# Mutating an antibody against ribosomal protein bS16

The target is bS16, a protein of the small subunit of the bacterial ribosome. The site spans strands, loops and a helix, where aromatic side chains lie among charges of both signs.

Target sequence: MAVKIRMKRMGKKKSPFYRLVVADIRAPRDGKFIEEVGYYNPTAEPPVVKIDGDAVKKWIANGAKPSDTVKALLKKENIID

Starting antibody Fv: VH: QVQLQESGPGLVKPSETLSLTCTVSGFSLSYYLVHWVRQAPGKGLEWLGVIYGDGYTEYNTPFTSRLTISVDTSKNQFSLKLSSVTAADTAVYYCARGLGPAFEHWGQGTLVTVSS VL: EIVLTQSPDFQSVTPKEKVTITCRASQSVYIVLHWYQQKPDQSPKLLIKHATDLLSGIPSRFSGSGSGTDFTLTINSLEAEDAATYYCQQHFGDIVTFGQGTKLEIK

Modelled complex:
Amino acid sequence: MAVKIRMKRMGKKKSPFYRLVVADIRAPRDGKFIEEVGYYNPTAEPPVVKIDGDAVKKWIANGAKPSDTVKALLKKENIID
Amino acid sequence: QVQLQESGPGLVKPSETLSLTCTVSGFSLSYYLVHWVRQAPGKGLEWLGVIYGDGYTEYNTPFTSRLTISVDTSKNQFSLKLSSVTAADTAVYYCARGLGPAFEHWGQGTLVTVSS
Amino acid sequence: EIVLTQSPDFQSVTPKEKVTITCRASQSVYIVLHWYQQKPDQSPKLLIKHATDLLSGIPSRFSGSGSGTDFTLTINSLEAEDAATYYCQQHFGDIVTFGQGTKLEIK
């Protein structure tokens, strides 16, 4: 069973924030997920990033695939190479 | 420092509404989840529900008709209301927090007794 | 609903012994399984996250193993302070459930 780590958009159109979630790739798009592992608010000053790095690494070691957007954020935060 | 503290009346009459408050400090309400968990005397842990910082809630199935969880960000407070209580609702009530629902921080709990 | 079944419900144990507690899930929860310790009149205390990850400050005699449906909490050399009730907990999907608990007493 394949799982992914993706962003779930929250907040207002001009003031979004995001939750990082682990979800089954087969799951309907209706918003069910396995585990929430972080959040990211790019509109805060300064921007707010809070990621459970240990959880993320454990999921990746167990085969989770981060989306391109999540991967970029994880690299910026020095959680992955 | 993260702290959660439950408060409310310790005695509630049958058929009335149990009302509790969880006062929090040391974290932003906008980005954290708060869960409510209870434990009847001598019994195991029972999850009641969760509220997200944006006000979204999920409730355990048996409680969907009686339970309301809410947040007042101006007061750093989460609230629980359980309607139509019976003796079976006698328990210690906890609020708890984690980034996800691995609960790293718990309040001390507050005992609510339902008795006529 | 995912049901977590712990075994045993109760065990009387001797200090220094190895103790094993199991938790079986009615369907796979991947690694989303956590262990708590609760002493009388206290709030639960998180011991292990994601089946195997010991929290900071928890003694190394505690360990966790498993994934999917079968999980184990092990105490390698029981100390008297470990007398408590232990709960497993999952949160796969939207609904959190706990196992029924395993009470350990000192002989």

Every structure and binding effect described here is predicted by computation, not measured. Numbering runs sequentially along each chain rather than following an antibody scheme. Each variant is made from and compared with the parent sequence, the best design so far, which changes only where stated.

## Light-chain histidine 50 to arginine and threonine 52 to tyrosine

In CDR-L2, His50 hydrogen-bonds to target Glu35 and rests against target Ala55 and Lys58, while Thr52 hydrogen-bonds to that lysine. With both mutations, the binder is predicted to hold the target less firmly. No reliable pose emerges, so crowding by the larger side chains is only a guess.

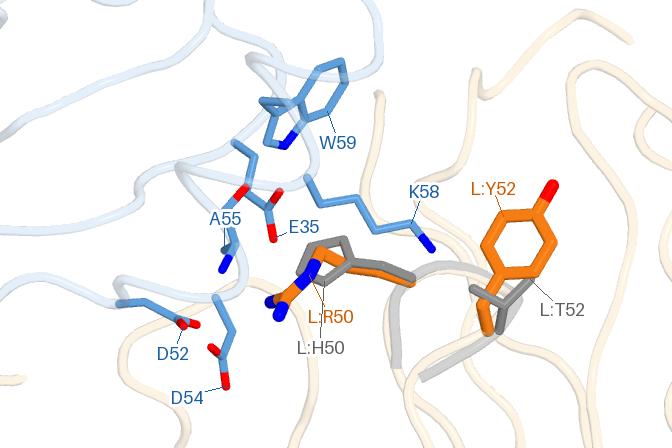
Light-chain Arg50 and Tyr52 overlaid on the parent's pose near target Glu35 and Lys58, with old side chains gray, new ones orange and target residues blue. These views use one predicted model apiece and draw its polar contacts as dashes; the text follows the consensus of the predictions, so the two can differ.

## Heavy-chain glutamate 58 to tyrosine, light-chain histidine 91 to leucine

Glu58 in CDR-H2 has no steady partner, and His91 in CDR-L3 lies against target Glu35. This variant's predicted effect is to reduce binding. Tyr58 finds no partner either, Leu91 only grazes target Phe33, and the antibody shifts, losing contacts with target Tyr39, Asn41 and Asp52. Leucine may be a poor neighbor for an acid, though neither mutation is tested alone.

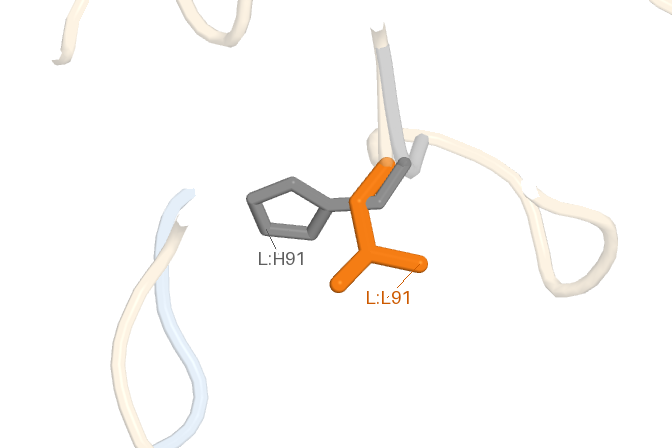
Light-chain histidine 91 to leucine, with the old binder overlaid on the new pose.

## Light-chain phenylalanine 92 to tyrosine

Phe92 in CDR-L3 touches target Ile34. If this mutation goes ahead, the parent sequence is expected to be matched as a binder. The pose shifts, and Tyr92 meets target Lys32 and Phe33. Gains in CDR-H2 appear to offset losses in CDR-H1 and CDR-L1.

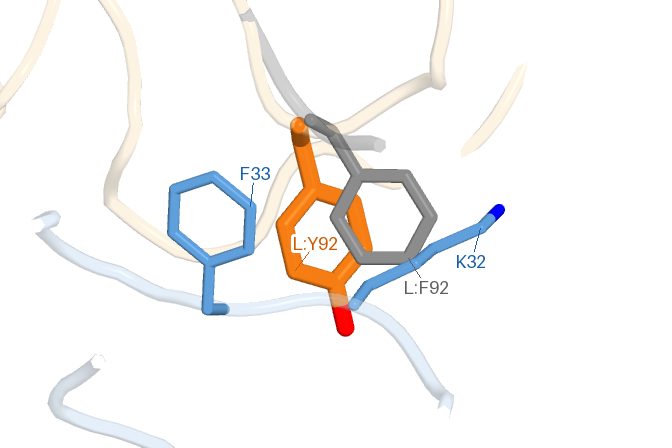
Light-chain phenylalanine 92 to tyrosine near target Lys32 and Phe33, with the old binder overlaid on the new pose.

## Light-chain isoleucine 31 to threonine

Ile31 in CDR-L1 sits against Lys58 and Trp59 of the target helix. Summed up briefly, the prediction is far worse. The variant cannot be placed with confidence, but smaller, polar threonine probably fails to cover the tryptophan ring and the lysine's hydrocarbon stem.

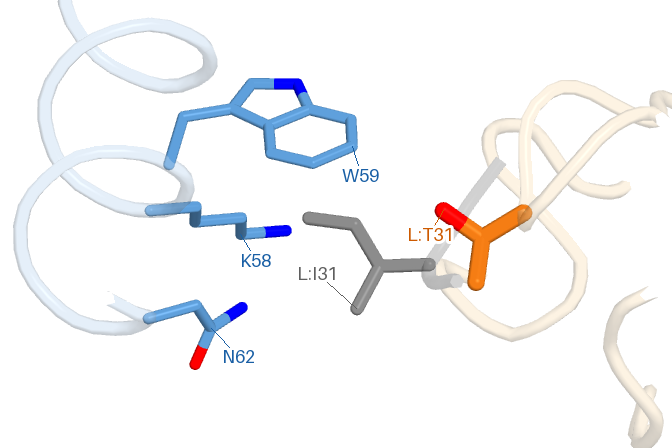
Light-chain isoleucine 31 to threonine near target Lys58, Trp59 and Asn62.

## Heavy-chain tyrosine 52 to aspartate, light-chain glycine 93 to leucine

Tyr52 in CDR-H2 skims target Arg19, Phe33 and Glu36, and Gly93 in CDR-L3 brushes target Phe33 and Ile34. On this prediction, the pair would make binding no different. Asp52 forms a salt bridge with target Arg19, while Leu93 adds packing and a backbone hydrogen bond to target Ile34. The cost of stripping water from charges may cancel these gains.

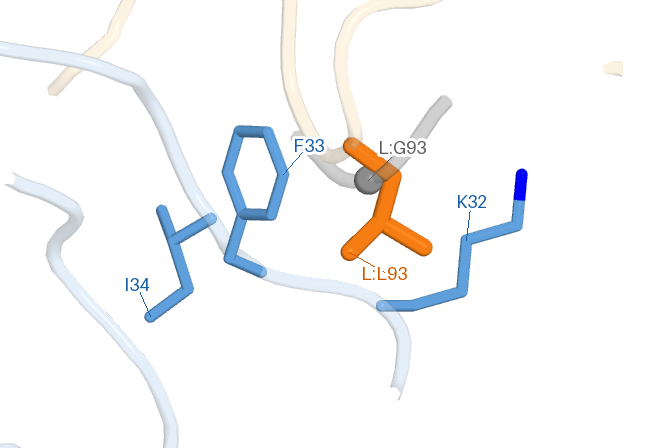
Light-chain glycine 93 to leucine beside target Lys32, Phe33 and Ile34.

## Heavy-chain aspartate 54 to proline, light-chain threonine 52 to aspartate

Asp54 in CDR-H2 hardly reaches target Met10, and Thr52 in CDR-L2 hydrogen-bonds to target Lys58. Predicted binding under these mutations is improved, and both enter the parent sequence.

Heavy-chain Pro54 and nearby Tyr56 now lie against target Phe17, and light-chain Asp52 forms a salt bridge with target Lys58. A nonpolar ring suits an aromatic patch and an acid suits a lysine, so either mutation could be responsible.

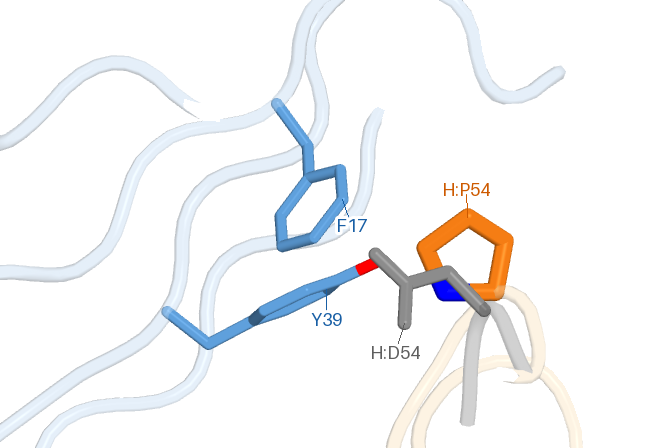
Heavy-chain aspartate 54 to proline near target Phe17 and Tyr39, with the old binder overlaid on the new pose.

## Heavy-chain tyrosine 31 to serine, light-chain aspartate 94 to asparagine

Tyr31 in CDR-H1 contacts target Tyr39 and Lys50. Asp94 in CDR-L3 pairs with target Arg19 and touches target Phe33, close to target Glu36. With these mutations, the binder is predicted to hold the target more firmly, and both are carried forward.

Ser31 touches target Val48. Asn94 gives up the salt bridge but hydrogen-bonds to target Glu36, as heavy-chain Tyr52 now does too. Relief of repulsion between acids is a plausible reason, although the serine's share is unknown.

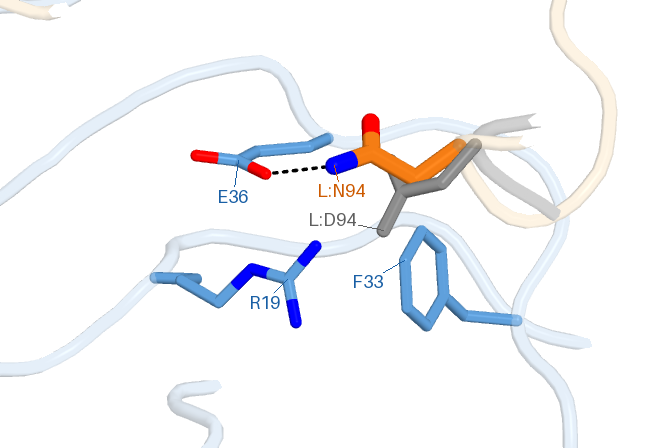
Light-chain aspartate 94 to asparagine among target Arg19, Phe33 and Glu36.

## Heavy-chain tyrosine 56 to valine, light-chain histidine 50 to tyrosine

Tyr56 in CDR-H2 covers target Met10 and Phe17, while His50 engages target Glu35, Ala55 and Lys58. What this variant does to computed binding is reduce it. Val56 merely grazes target Arg19. Tyr50 keeps most of the histidine's contacts but loses a backbone hydrogen bond with target Lys58. Heavy-chain Tyr52 also loses contacts, so a loosened CDR-H2 may contribute.

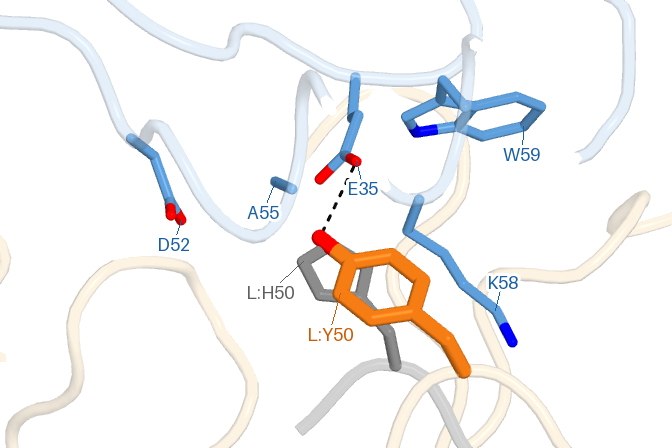
Light-chain histidine 50 to tyrosine near target Glu35, Ala55 and Lys58.

## Heavy-chain glutamate 58 to tyrosine, light-chain valine 32 to isoleucine

Glu58 by now forms a salt bridge with target Arg19, and Val32 in CDR-L1 touches target Glu35. If these mutations go ahead, the parent sequence is expected to remain the better binder. Tyr58 offers the arginine only a hydrogen bond, while Ile32 extends to target Ile34. Losing the charge pair may outweigh the extra packing.

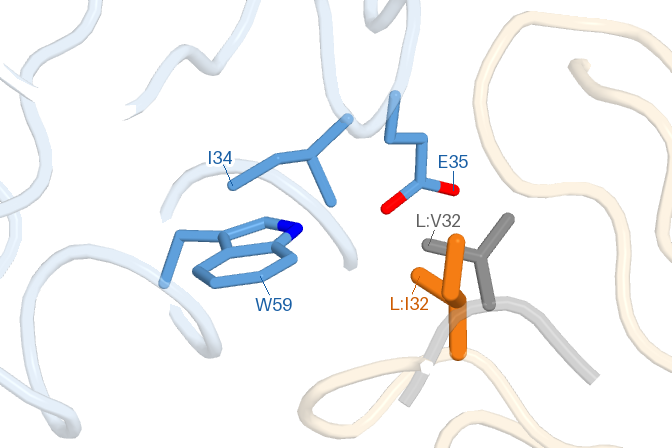
Light-chain valine 32 to isoleucine near target Ile34, Glu35 and Trp59.

## Heavy-chain tyrosine 32 to leucine, light-chain tyrosine 30 to aspartate

Tyr32 in CDR-H1 leans on and hydrogen-bonds to target Lys50. Tyr30 in CDR-L1 touches target Met1, Ile34 and Trp59. In a word, the prediction is neutral. Leu32 makes a backbone hydrogen bond with target Tyr39, and Asp30 still reaches target Trp59, suggesting that neither tyrosine ring is essential.

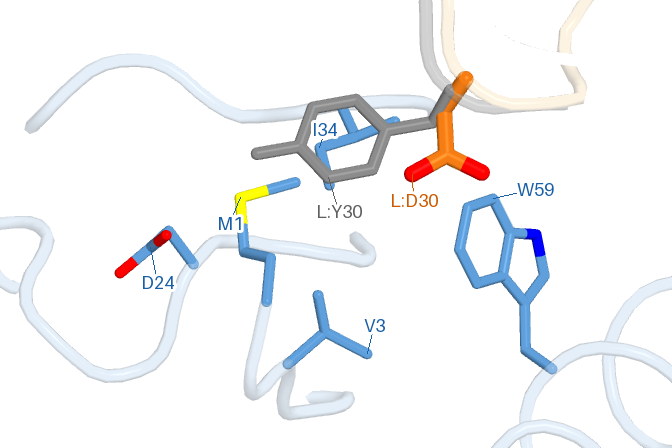
Light-chain tyrosine 30 to aspartate near target Met1, Ile34 and Trp59.

## Heavy-chain leucine 33 to phenylalanine

Leu33 in CDR-H1 makes only glancing contact with target Glu36. On this prediction, the mutation would leave binding about the same. The new ring reaches target Phe17 and Tyr39, but heavy-chain Tyr52 and Tyr56 each give up some contact, so it seems only to redistribute the interface.

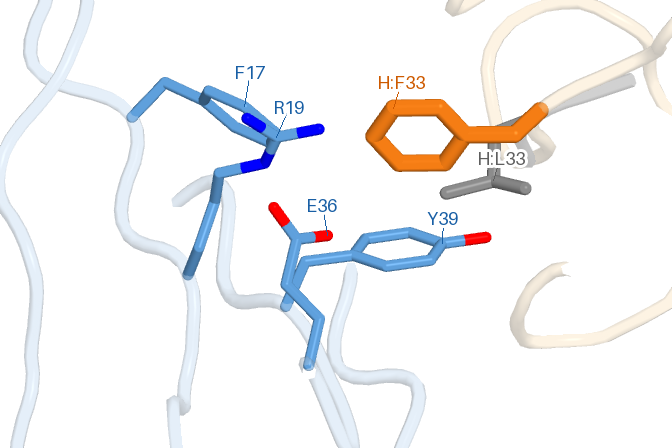
Heavy-chain leucine 33 to phenylalanine among target Phe17, Arg19, Glu36 and Tyr39.

## Heavy-chain alanine 102 to arginine

Ala102 in CDR-H3 has no lasting contact with the target. Modelled binding under this mutation is improved, and arginine joins the parent sequence.

Arg102 forms a salt bridge with target Asp52. Light-chain framework Lys49, previously paired with that acid, switches to target Asp54. The likely benefit is that both acids now have a positive partner, and here the gain traces to a single mutation.

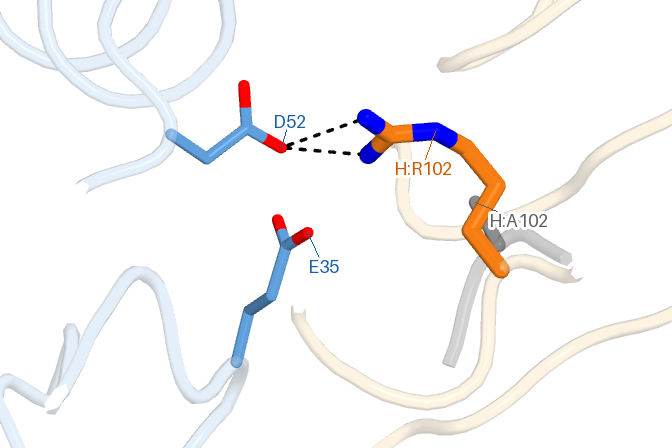
Heavy-chain alanine 102 to arginine near target Glu35 and Asp52.

## Light-chain glycine 93 to tyrosine

Gly93 now hydrogen-bonds, backbone to backbone, with target Phe33 and Ile34. Relative to the parent sequence, this variant reduces predicted binding. Tyr93 keeps those bonds and adds packing, but light-chain Asn94 loses its hydrogen bond to target Glu36, and heavy-chain Tyr56 loses target Gly11 and Lys12. Since leucine is tolerated in an earlier pair, the trouble may be the rigid ring or the changed surroundings.

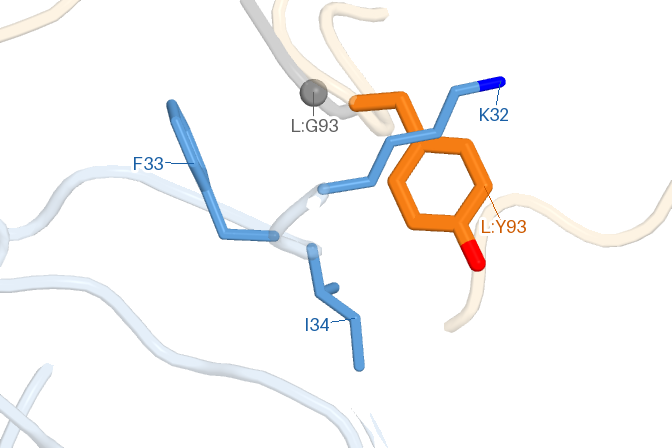
Light-chain glycine 93 to tyrosine beside target Lys32, Phe33 and Ile34.

## Heavy-chain serine 31 to tyrosine, light-chain asparagine 94 to isoleucine

Ser31 touches target Lys50 and makes a backbone hydrogen bond with target Tyr39. Asn94 contacts target Phe33 and Glu36. With this pair, the parent sequence is predicted to stay the stronger binder. Tyr31 retains the serine's contacts and adds target Val48, whereas Ile94 cannot hydrogen-bond to the glutamate. That points toward light-chain position 94, without excluding a cost from the restored tyrosine.

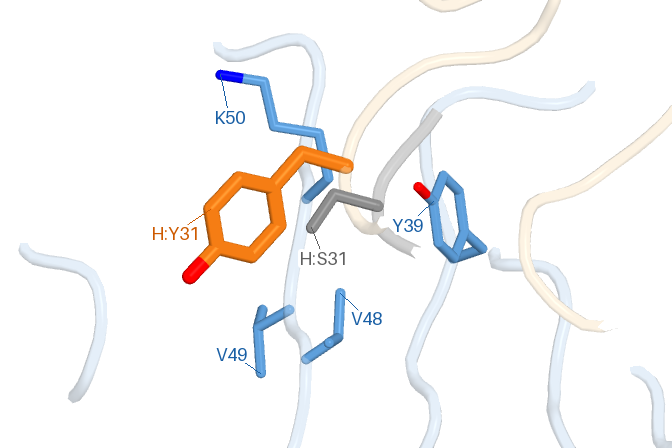
Heavy-chain serine 31 to tyrosine near target Tyr39, Val48 and Lys50.

## Heavy-chain tyrosine 52 to histidine, light-chain phenylalanine 92 to arginine

Tyr52 rests on target Phe17 and hydrogen-bonds to target Arg19 and Glu36, while Phe92 touches target Ile34. The one-word summary of this prediction is neutral. His52 makes little contact, but Arg92 still lies against the isoleucine. Heavy-chain Tyr56 picks up a hydrogen bond to target Arg19, which may compensate.

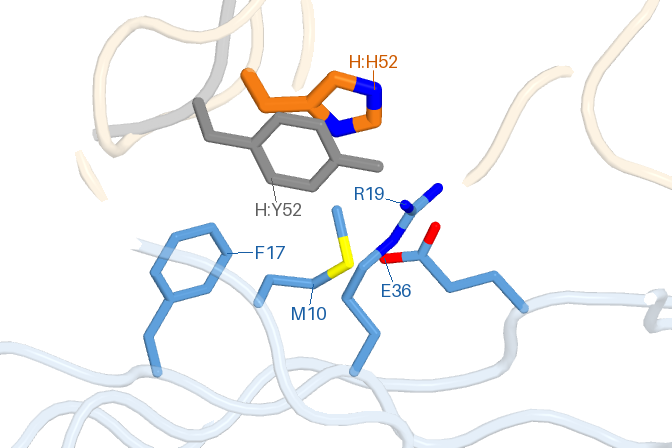
Heavy-chain tyrosine 52 to histidine near target Phe17, Arg19 and Glu36.

## Heavy-chain glutamate 58 to aspartate, light-chain glycine 93 to asparagine

Glu58 pairs with target Arg19, and Gly93 with the backbone of target Phe33 and Ile34. As computed, these mutations would make binding no different. Asp58 keeps the salt bridge, and Asn93 keeps the backbone bonds while reaching target Lys32. Conserving the charge and the backbone pairing seems sufficient here.

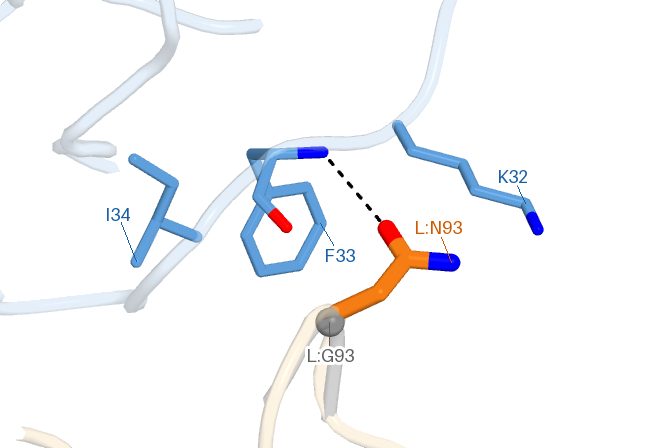
Light-chain glycine 93 to asparagine beside target Lys32, Phe33 and Ile34.

## Heavy-chain leucine 33 to phenylalanine, alongside Arg102

In the current parent sequence, Leu33 touches target Tyr39. Predicted binding under the mutation is preserved. Phenylalanine meets the same tyrosine while heavy-chain Tyr52 and Tyr56 again shed contacts, so the extra bulk apparently brings no net benefit.

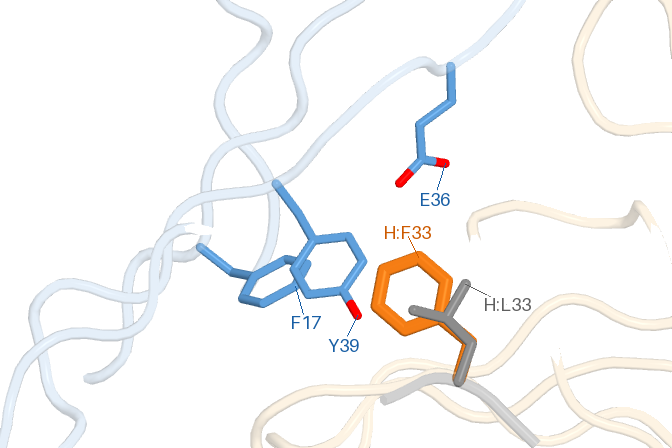
Heavy-chain leucine 33 to phenylalanine near target Phe17, Glu36 and Tyr39.

## The resulting design and what bS16 wants

The best design overall: VH: QVQLQESGPGLVKPSETLSLTCTVSGFSLSSYLVHWVRQAPGKGLEWLGVIYGPGYTEYNTPFTSRLTISVDTSKNQFSLKLSSVTAADTAVYYCARGLGPRFEHWGQGTLVTVSS VL: EIVLTQSPDFQSVTPKEKVTITCRASQSVYIVLHWYQQKPDQSPKLLIKHADDLLSGIPSRFSGSGSGTDFTLTINSLEAEDAATYYCQQHFGNIVTFGQGTKLEIK

It carries heavy-chain Ser31, Pro54 and Arg102 with light-chain Asp52 and Asn94. It is predicted to bind far better than the starting antibody, with a confidently modelled interface.

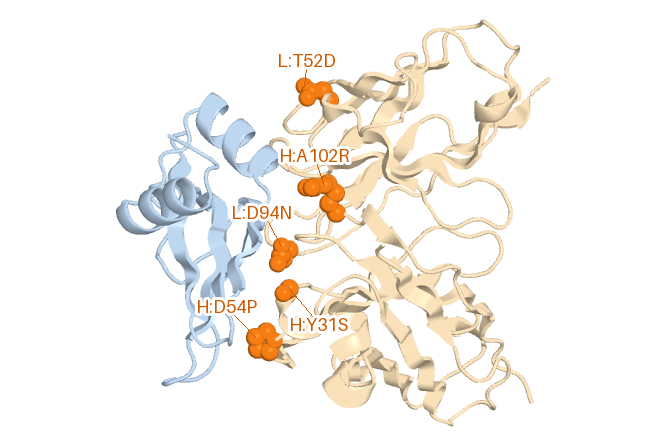
The final complex, with the target pale blue, the binder pale orange and side chains that differ from the start as orange spheres.

At the target helix, the predictions favor hydrophobic light-chain Ile31 against target Lys58 and Trp59, with acids at light-chain positions 52 and 53 meeting the lysine's charge. They also favor keeping light-chain His50 and His91 beside target Glu35, although these are only changed in pairs.

Elsewhere they favor matched charges: heavy-chain Arg102 and light-chain Lys49 for target Asp52 and Asp54, and either acid at heavy-chain position 58 for target Arg19. Near target Glu36, a neutral hydrogen-bond donor appears to suit light-chain position 94.

Heavy-chain Pro54 and Tyr56 supply rings against target Phe17. Backbone hydrogen bonds link heavy-chain positions 31 and 32 to target Tyr39, and light-chain position 93 to target Phe33 and Ile34. Heavy-chain positions 32, 33 and 52 and light-chain positions 30 and 92 tolerate the replacements tried.

The predictions argue most strongly against threonine at light-chain position 31. They also disfavor tyrosine at light-chain position 93, and variants that enlarge light-chain His50, shrink heavy-chain Tyr56 or remove the acid at heavy-chain position 58. On this surface, they reward suitable partners for charged residues more than added bulk.